Designing a 94-residue minibinder against peroxisomal trans-2-enoyl-CoA reductase

The chemical problem at this site is covering a mixed surface. A strand edge offers backbone hydrogen bonds, aliphatic and aromatic side chains offer nonpolar contact, and charged residues sit among them. The target is a bacterial sequence, possibly a single domain, of peroxisomal trans-2-enoyl-CoA reductase.

Target sequence: MRCNAISPGPFPTVATQQAHPEFIQRLAKKVPLGRIGQSPEIAGVVAFLLSDAASYINGQNLAVDGGWTSW

Starting binder: SDDNYLVLKPRPPEDAPEPRYVDDEPIPHFDNPRLSEILLDLARRRSPNRDVTVTLPPNPAPGEVVTLRVRREGRRIEVFLEHDGRSTLVLTLN

Predicted complex (target, then binder):
């Protein structure tokens, strides 16, 4: 049994992006990777952490945030 | 048990450093990726040709922690949403 956590960064929905496009552009510039995250990028990490490839990873909290919390 | 757990925390963690403002506008609470989108993406990644059942739960409230439990029985994989002591099957891969 393994137990891990993910702390996602900015992943605004399509609806939020459409409602606030200029704000989303300014937000993206604050992310070290220069963009917001996309949903498949979280799903890939989930699949990895639940797979046997992550068998030695336990009790971790992984930030998936384009570098947002590295400030 | 052989089950694996994954916790999806609200963004950002309450104790993480983060900008509170972008150009003097407060940052709204981010809409995290919808649980439904994560579940569908997981199904697509594991096996595009496998039989897949997705039962979409209500999306969690903004800021709510999401706990997933994954159980493997042979080639069958079951993903459960754990909430308020209840366990709801949300994804099956056969």
């Amino acid at each position: 049994m393994r137990c891990n956590a993910i702390s996602p960064g900015p992943f605004p929905t399509v609806a939020t992006q459409q409602a606030h496009p200029e704000f989303i552009q300014r937000l993206a510039k604050k992310v070290p990777l220069g963009r917001i995250g996309q949903s498949p990028e979280i799903a890939g990490v989930v699949a990895f952490l639940l797979s046997d490839a992550a068998s030695y990873i336990n009790g971790q909290n992984l930030a998936v945030d384009g570098g947002w919390t590295s400030w | 048990s052989d089950d694996n757990y994954l916790v999806l925390k609200p963004r950002p963690p309450e104790d993480a450093p983060e900008p509170r403002y972008v150009d003097d506008e407060p940052i709204p609470h981010f809409d995290n990726p919808r649980l439904s989108e994560i579940l569908l993406d997981l199904a697509r990644r594991r096996s595009p040709n496998r039989d897949v059942t997705v039962t979409l739960p209500p999306n969690p409230a903004p800021g709510e922690v999401v706990t997933l439990r994954v159980r493997r029985e042979g080639r069958r994989i079951e993903v459960f949403l754990e909430h308020d002591g209840r366990s709801t099957l949300v994804l099956t891969l056969n």

All structures and outcomes here are computed predictions of the interface, not measurements. Each step mutates the working design, meaning the best binder so far, and is compared with it. Residues belong to the binder unless marked as the target's.

1. According to the structural model, Y5->L + F30->L decreases binding. In the first strand, L5 keeps the backbone pairing with target R2 and N4 but loses the tyrosine's contact with target M1. In the long loop that follows, L30 still touches target P10 but no longer target L27. Both smaller side chains cover less surface, a plausible cause, though their effects cannot be separated. The pair is dropped.

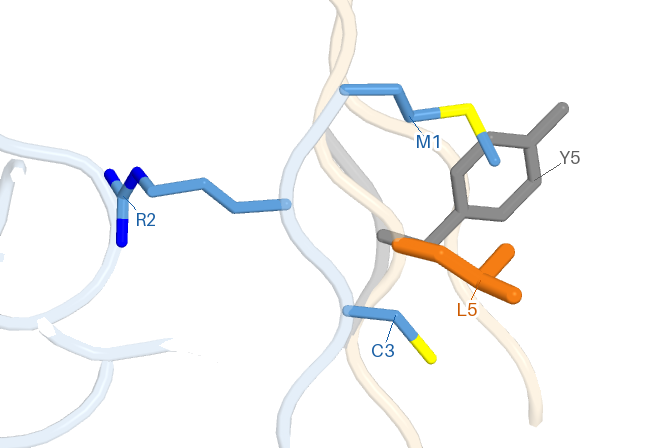
Y5->L beside target M1, R2 and C3, with the old side chain gray, the new one orange and the target's residues blue. The close-ups each come from a single predicted structure, whose polar contacts are dashed; a bond that most other predictions lack is treated as absent in the text.

2. Should K9->R + P17->R be made, recognition of the target is predicted to continue about unaltered. Just past the first strand, R9 keeps the backbone hydrogen bond to target I6 but gives up the lysine's packing against target A5 and N61, which suggests that packing matters little. Loop position 17 has no lasting contact either way. Neither mutation is kept.

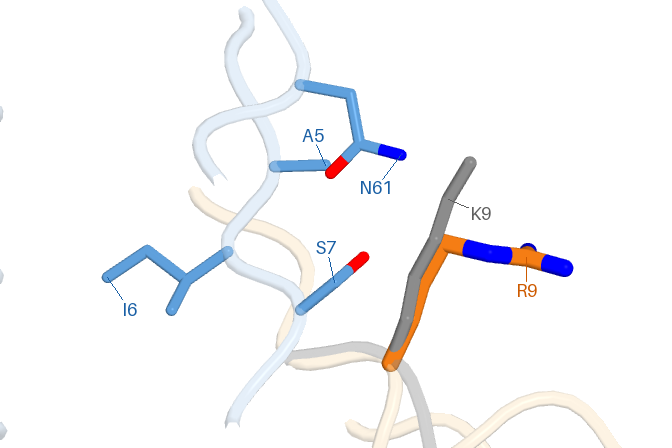
K9->R with target A5, I6, S7 and N61.

3. Carrying D31->S + P33->H, the binder is expected to attach with roughly equal firmness. D31 only grazes the target, whereas P33 rests against target F11, S39 and I42. Neither replacement in this loop holds a steady contact. New contacts, from P17 to target W68 and T69 and from R34 to the backbone of target P12, may compensate. The working design stays.

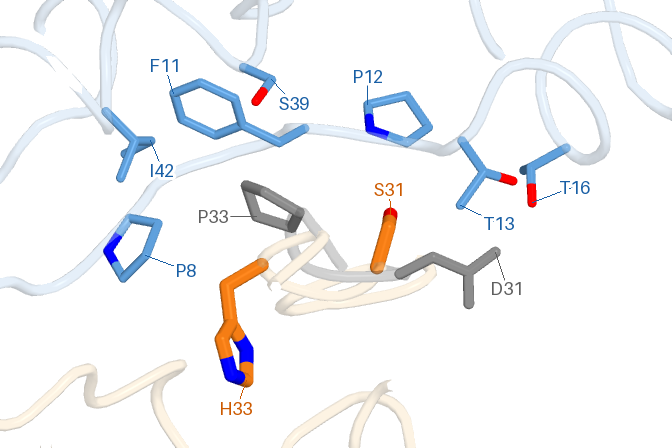
D31->S + P33->H with target F11, P12, T13, S39 and I42.

4. In silico, L6->Y should lower affinity. From the first strand, leucine nestles against target N4, A5, I6 and V46. Tyrosine trades these for contact with target L49 and L50, plus hydrogen bonds to their backbone and to target R2. The longer ring probably fits the hydrophobic patch poorly, and the hydrogen bonds do not seem to repay that. L6 stays.

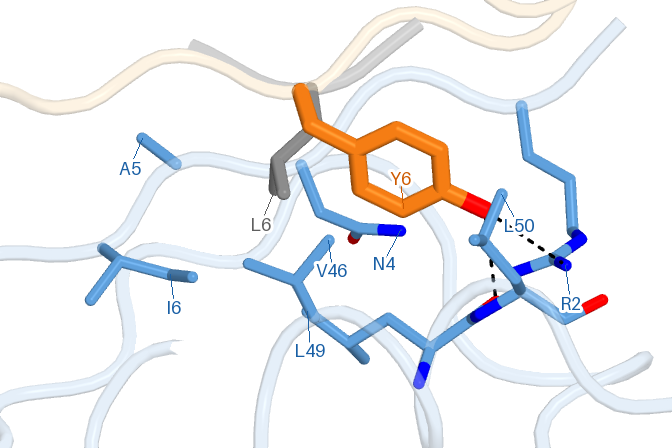
L6->Y among target R2, N4, A5, I6, V46, L49 and L50.

5. The structural model indicates that A16->D + P19->L increases binding. Both lie in the long loop. A16 has no steady partner, while D16 forms a salt bridge with target K30. P19 touches only target W68, while L19 adds target F23, R26, L27 and K30, although D23 loses its salt bridge to target R26. Charge pairing and broader nonpolar burial could both contribute. This becomes the working design.

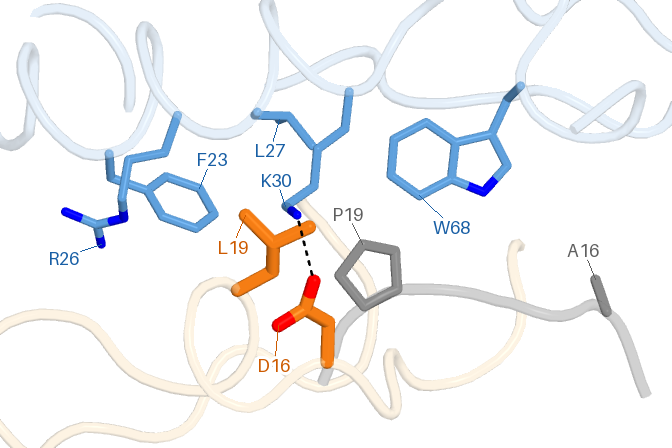
A16->D + P19->L near target F23, R26, L27, K30 and W68, with the old binder laid onto the new pose.

6. With E14->K + P33->Q, predicted recognition deteriorates. E14 merely brushes target W68, whereas K14 lies against target W68 and W71 and hydrogen-bonds to their backbone. Q33 exchanges the proline's contacts with target P8, F11 and I42 for target T13, and L6 loses some packing. The lost nonpolar contact may matter, but step 3 removes P33 without a net penalty, so the cause is uncertain. Both loop mutations are discarded.

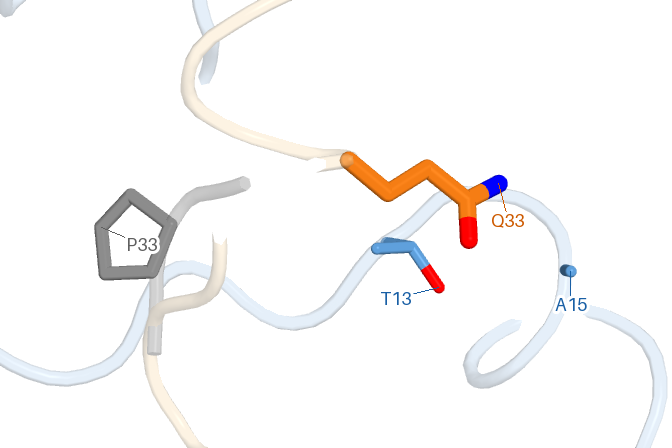
P33->Q near target T13 and A15, with the old binder laid onto the new pose.

7. Carrying R11->H + D41->M, the binder is modelled as attaching less firmly. In the loop, H11 touches target G9 and W68 just as arginine does. On the helix, M41 keeps contact with target P40 and A43 but cannot supply the aspartate's hydrogen bond to target S39. E37 picks up a bond to that serine, so the contacts only partly explain the result. Neither carries forward.

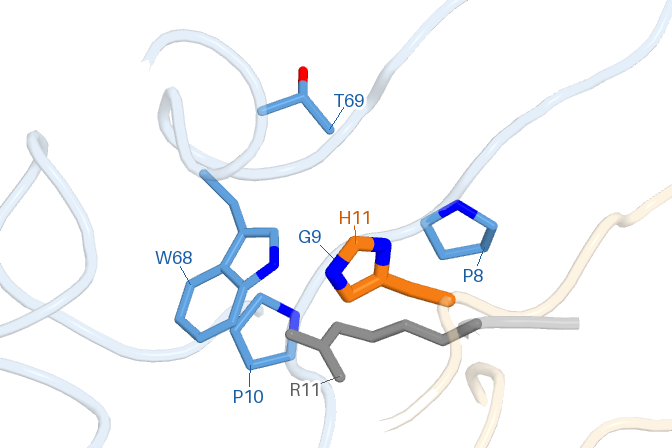
R11->H with target P8, G9, P10, W68 and T69.

8. Computationally, R11->E + L42->F should lower affinity. E11 leaves target G9 and W68 for target S7 and T69, with a backbone hydrogen bond to target P8. On the helix, F42 gains target L50 but loses target A43, and neighboring D41 lets go of target S39 and P40. Uncovering the tryptophan or crowding the helix could each be responsible. The pair is set aside.

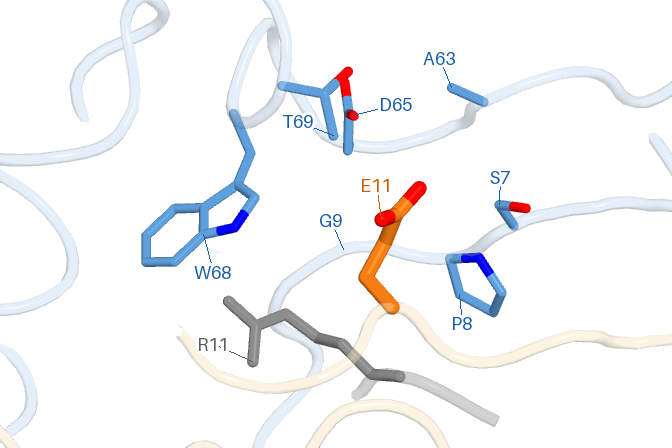
R11->E with target S7, P8, G9, W68 and T69.

9. According to the model, V70->I leaves binding essentially unaffected. Either side chain reaches from the third strand to target L50, so the extra carbon finds no new partner, while L6 loses contact with target L49. The position seems to accept both branched hydrophobic residues. V70 remains.

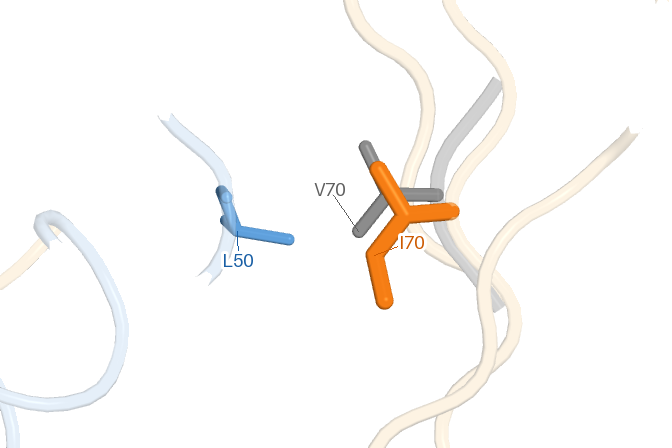
V70->I next to target L50.

10. Should I38->V be made, recognition is expected to deteriorate. On the helix, valine still touches target I42 and also meets target A43. However, L6 loses target L49 and L50, and R11 loses target G9. The local contacts do not explain the drop, though a shorter side chain might let the binder settle differently. I38 is retained.

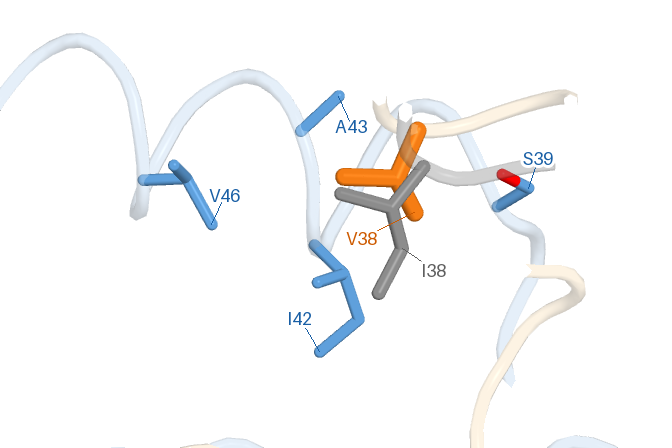
I38->V with target S39, I42, A43 and V46.

11. Carrying D16->E, the binder is predicted to hold on less firmly. The charge is the same, but glutamate forms no salt bridge with target K30 and finds no other steady partner. R11 also slips off target G9 and W68, and E18 loses a backbone hydrogen bond to target R26. The extra methylene may disturb how the whole loop sits. D16 stays.

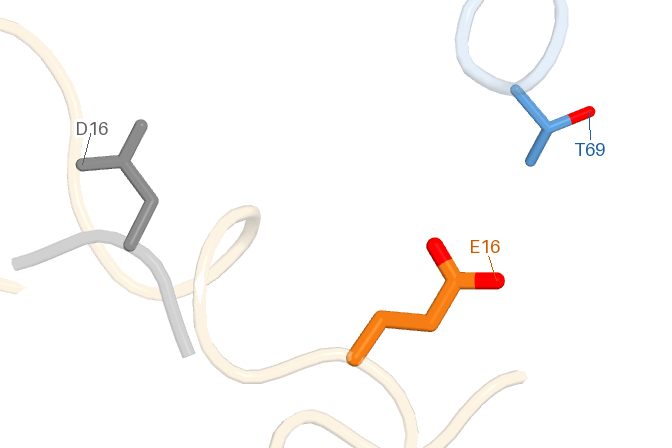
D16->E with target T69, the old binder laid onto the new pose.

12. In silico, V22->T should not appreciably alter affinity. Valine in this loop leans on target H20 and F23, while the similarly sized but polar threonine makes no steady contact. New hydrogen bonds, from E14 to target W68 and from the R20 backbone to target R26, may offset the loss. The working design is unchanged.

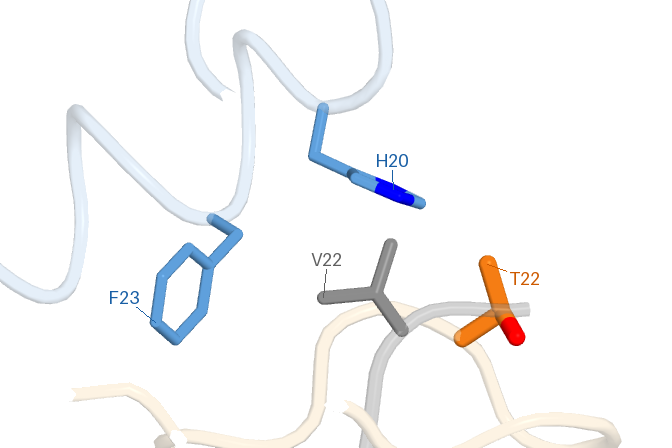
V22->T beside target H20 and F23.

13. In the structural model, R11->Y increases binding. Arginine touches target G9 and W68, and tyrosine extends this to target P8 and P10. A broad, flat ring plausibly suits a surface of proline, glycine and tryptophan, which the smaller histidine of step 7 covers less fully. L19 gains contact with target W71 and a backbone hydrogen bond to target W68, and the Y21 backbone bonds to target K30. The D16 salt bridge disappears, so it is apparently dispensable here. Y11 joins the working design.

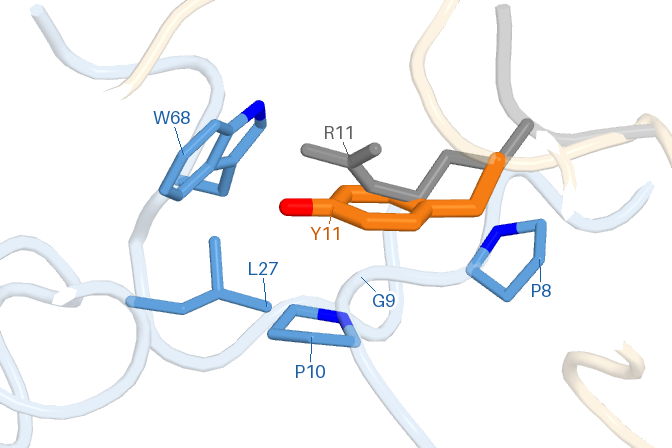
R11->Y with target P8, G9, P10, L27 and W68.

14. With F30->Q + I38->Y, computed recognition deteriorates sharply. Q30 abandons the phenylalanine's contacts with target P12, T16 and L27 to touch target F11 and hydrogen-bond to its backbone. Y38 keeps target I42 but loses target A43, and D41 loses its bond to target S39. Lost hydrophobic cover and extra bulk on the helix are both plausible causes. Neither mutation is adopted.

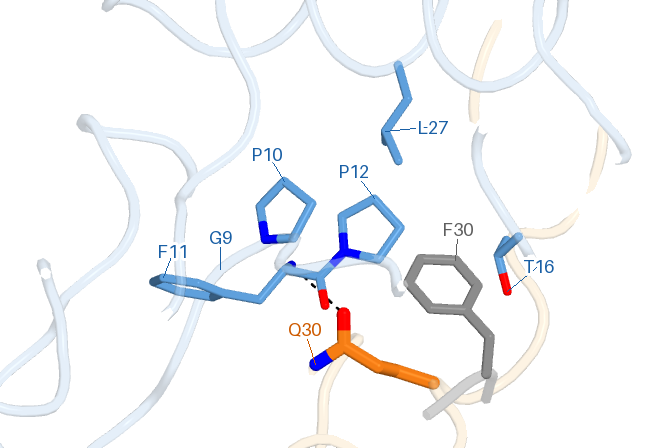
F30->Q with target P10, F11, P12, T16 and L27.

15. Carrying Y5->G + V7->I, the binder is expected to attach far less firmly. Y5 and V7 pair through their backbones with target R2, N4 and I6, and their side chains cover target M1, C3 and A5. Neither replacement keeps any steady contact. Glycine is flexible and a poor strand former, making it the likelier culprit, but it is not tested alone. Both are rejected.

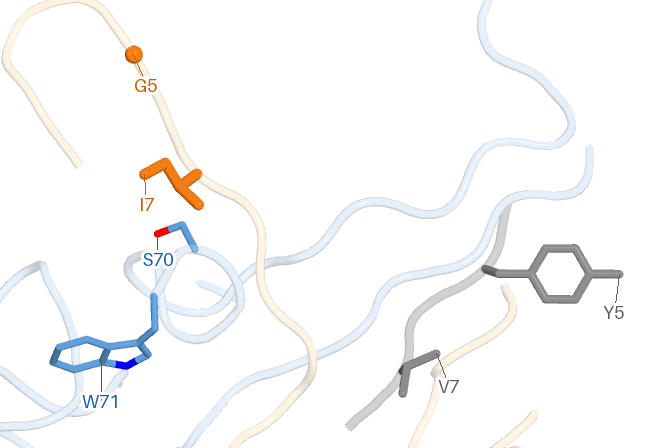
Y5->G + V7->I with target S70 and W71, the old binder laid onto the new pose.

16. In silico, P13->L should greatly lower affinity. Proline lies against target W68, while leucine has no stable contact. L19 also loses target W71 and its hydrogen bond to target W68, and E25 comes off target F23. These wider losses suggest that the rigid proline helps shape the loop. P13 stays.

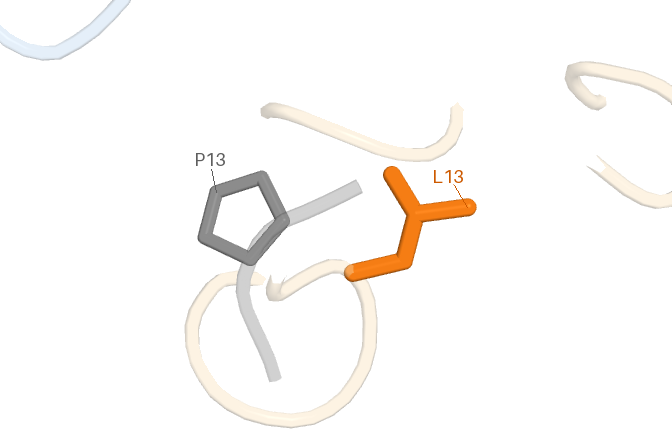
P13->L with the old binder laid onto the new pose and no target residue close enough to draw.

The best design overall is that of step 13, carrying R11->Y + A16->D + P19->L. It is predicted to bind far better than the start, with a confidently modelled interface.

Final binder: SDDNYLVLKPYPPEDDPELRYVDDEPIPHFDNPRLSEILLDLARRRSPNRDVTVTLPPNPAPGEVVTLRVRREGRRIEVFLEHDGRSTLVLTLN

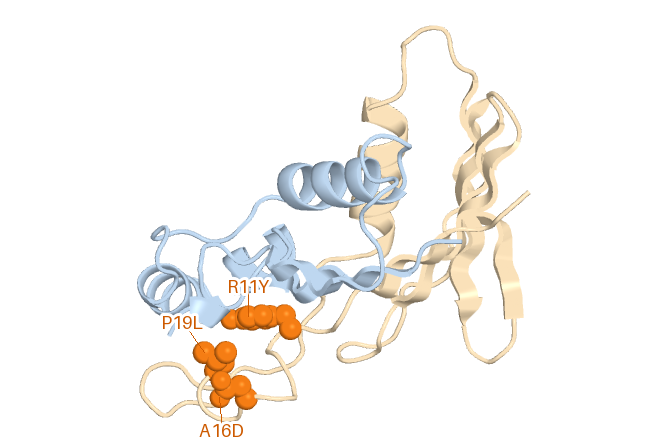
The final complex, with the target pale blue, the binder pale orange and the side chains that differ from the start as orange spheres.

For this target, the predictions favor a first strand that pairs with target R2, N4 and I6. Y5 and V7 carry that pairing, and L6 supplies an aliphatic side chain for target I6, V46, L49 and L50. On the helix, they favor isoleucine at 38 against target I42 and A43. L42 and the hydrogen bond from D41 to target S39 also look worth keeping, though those positions are only changed in pairs.

In the loop, the predictions favor nonpolar cover around target W68: a large aromatic ring at 11, proline at 13 and leucine at 19. F30 covers target P12, T16 and L27, and both variants replacing it fare worse, each alongside another mutation. Aspartate is preferred over glutamate at 16, although the final model's salt bridges come from D23 and E25 to target R26 and from R72 to target D52. Positions 9, 17, 22, 31 and 70 appear tolerant of the substitutions tried.

The predictions argue against tyrosine at 6, shortening I38, replacing P13 with leucine and, less certainly, glycine in the pairing strand. They also warn against trading well-fitted hydrophobic contact for extra hydrogen bonds.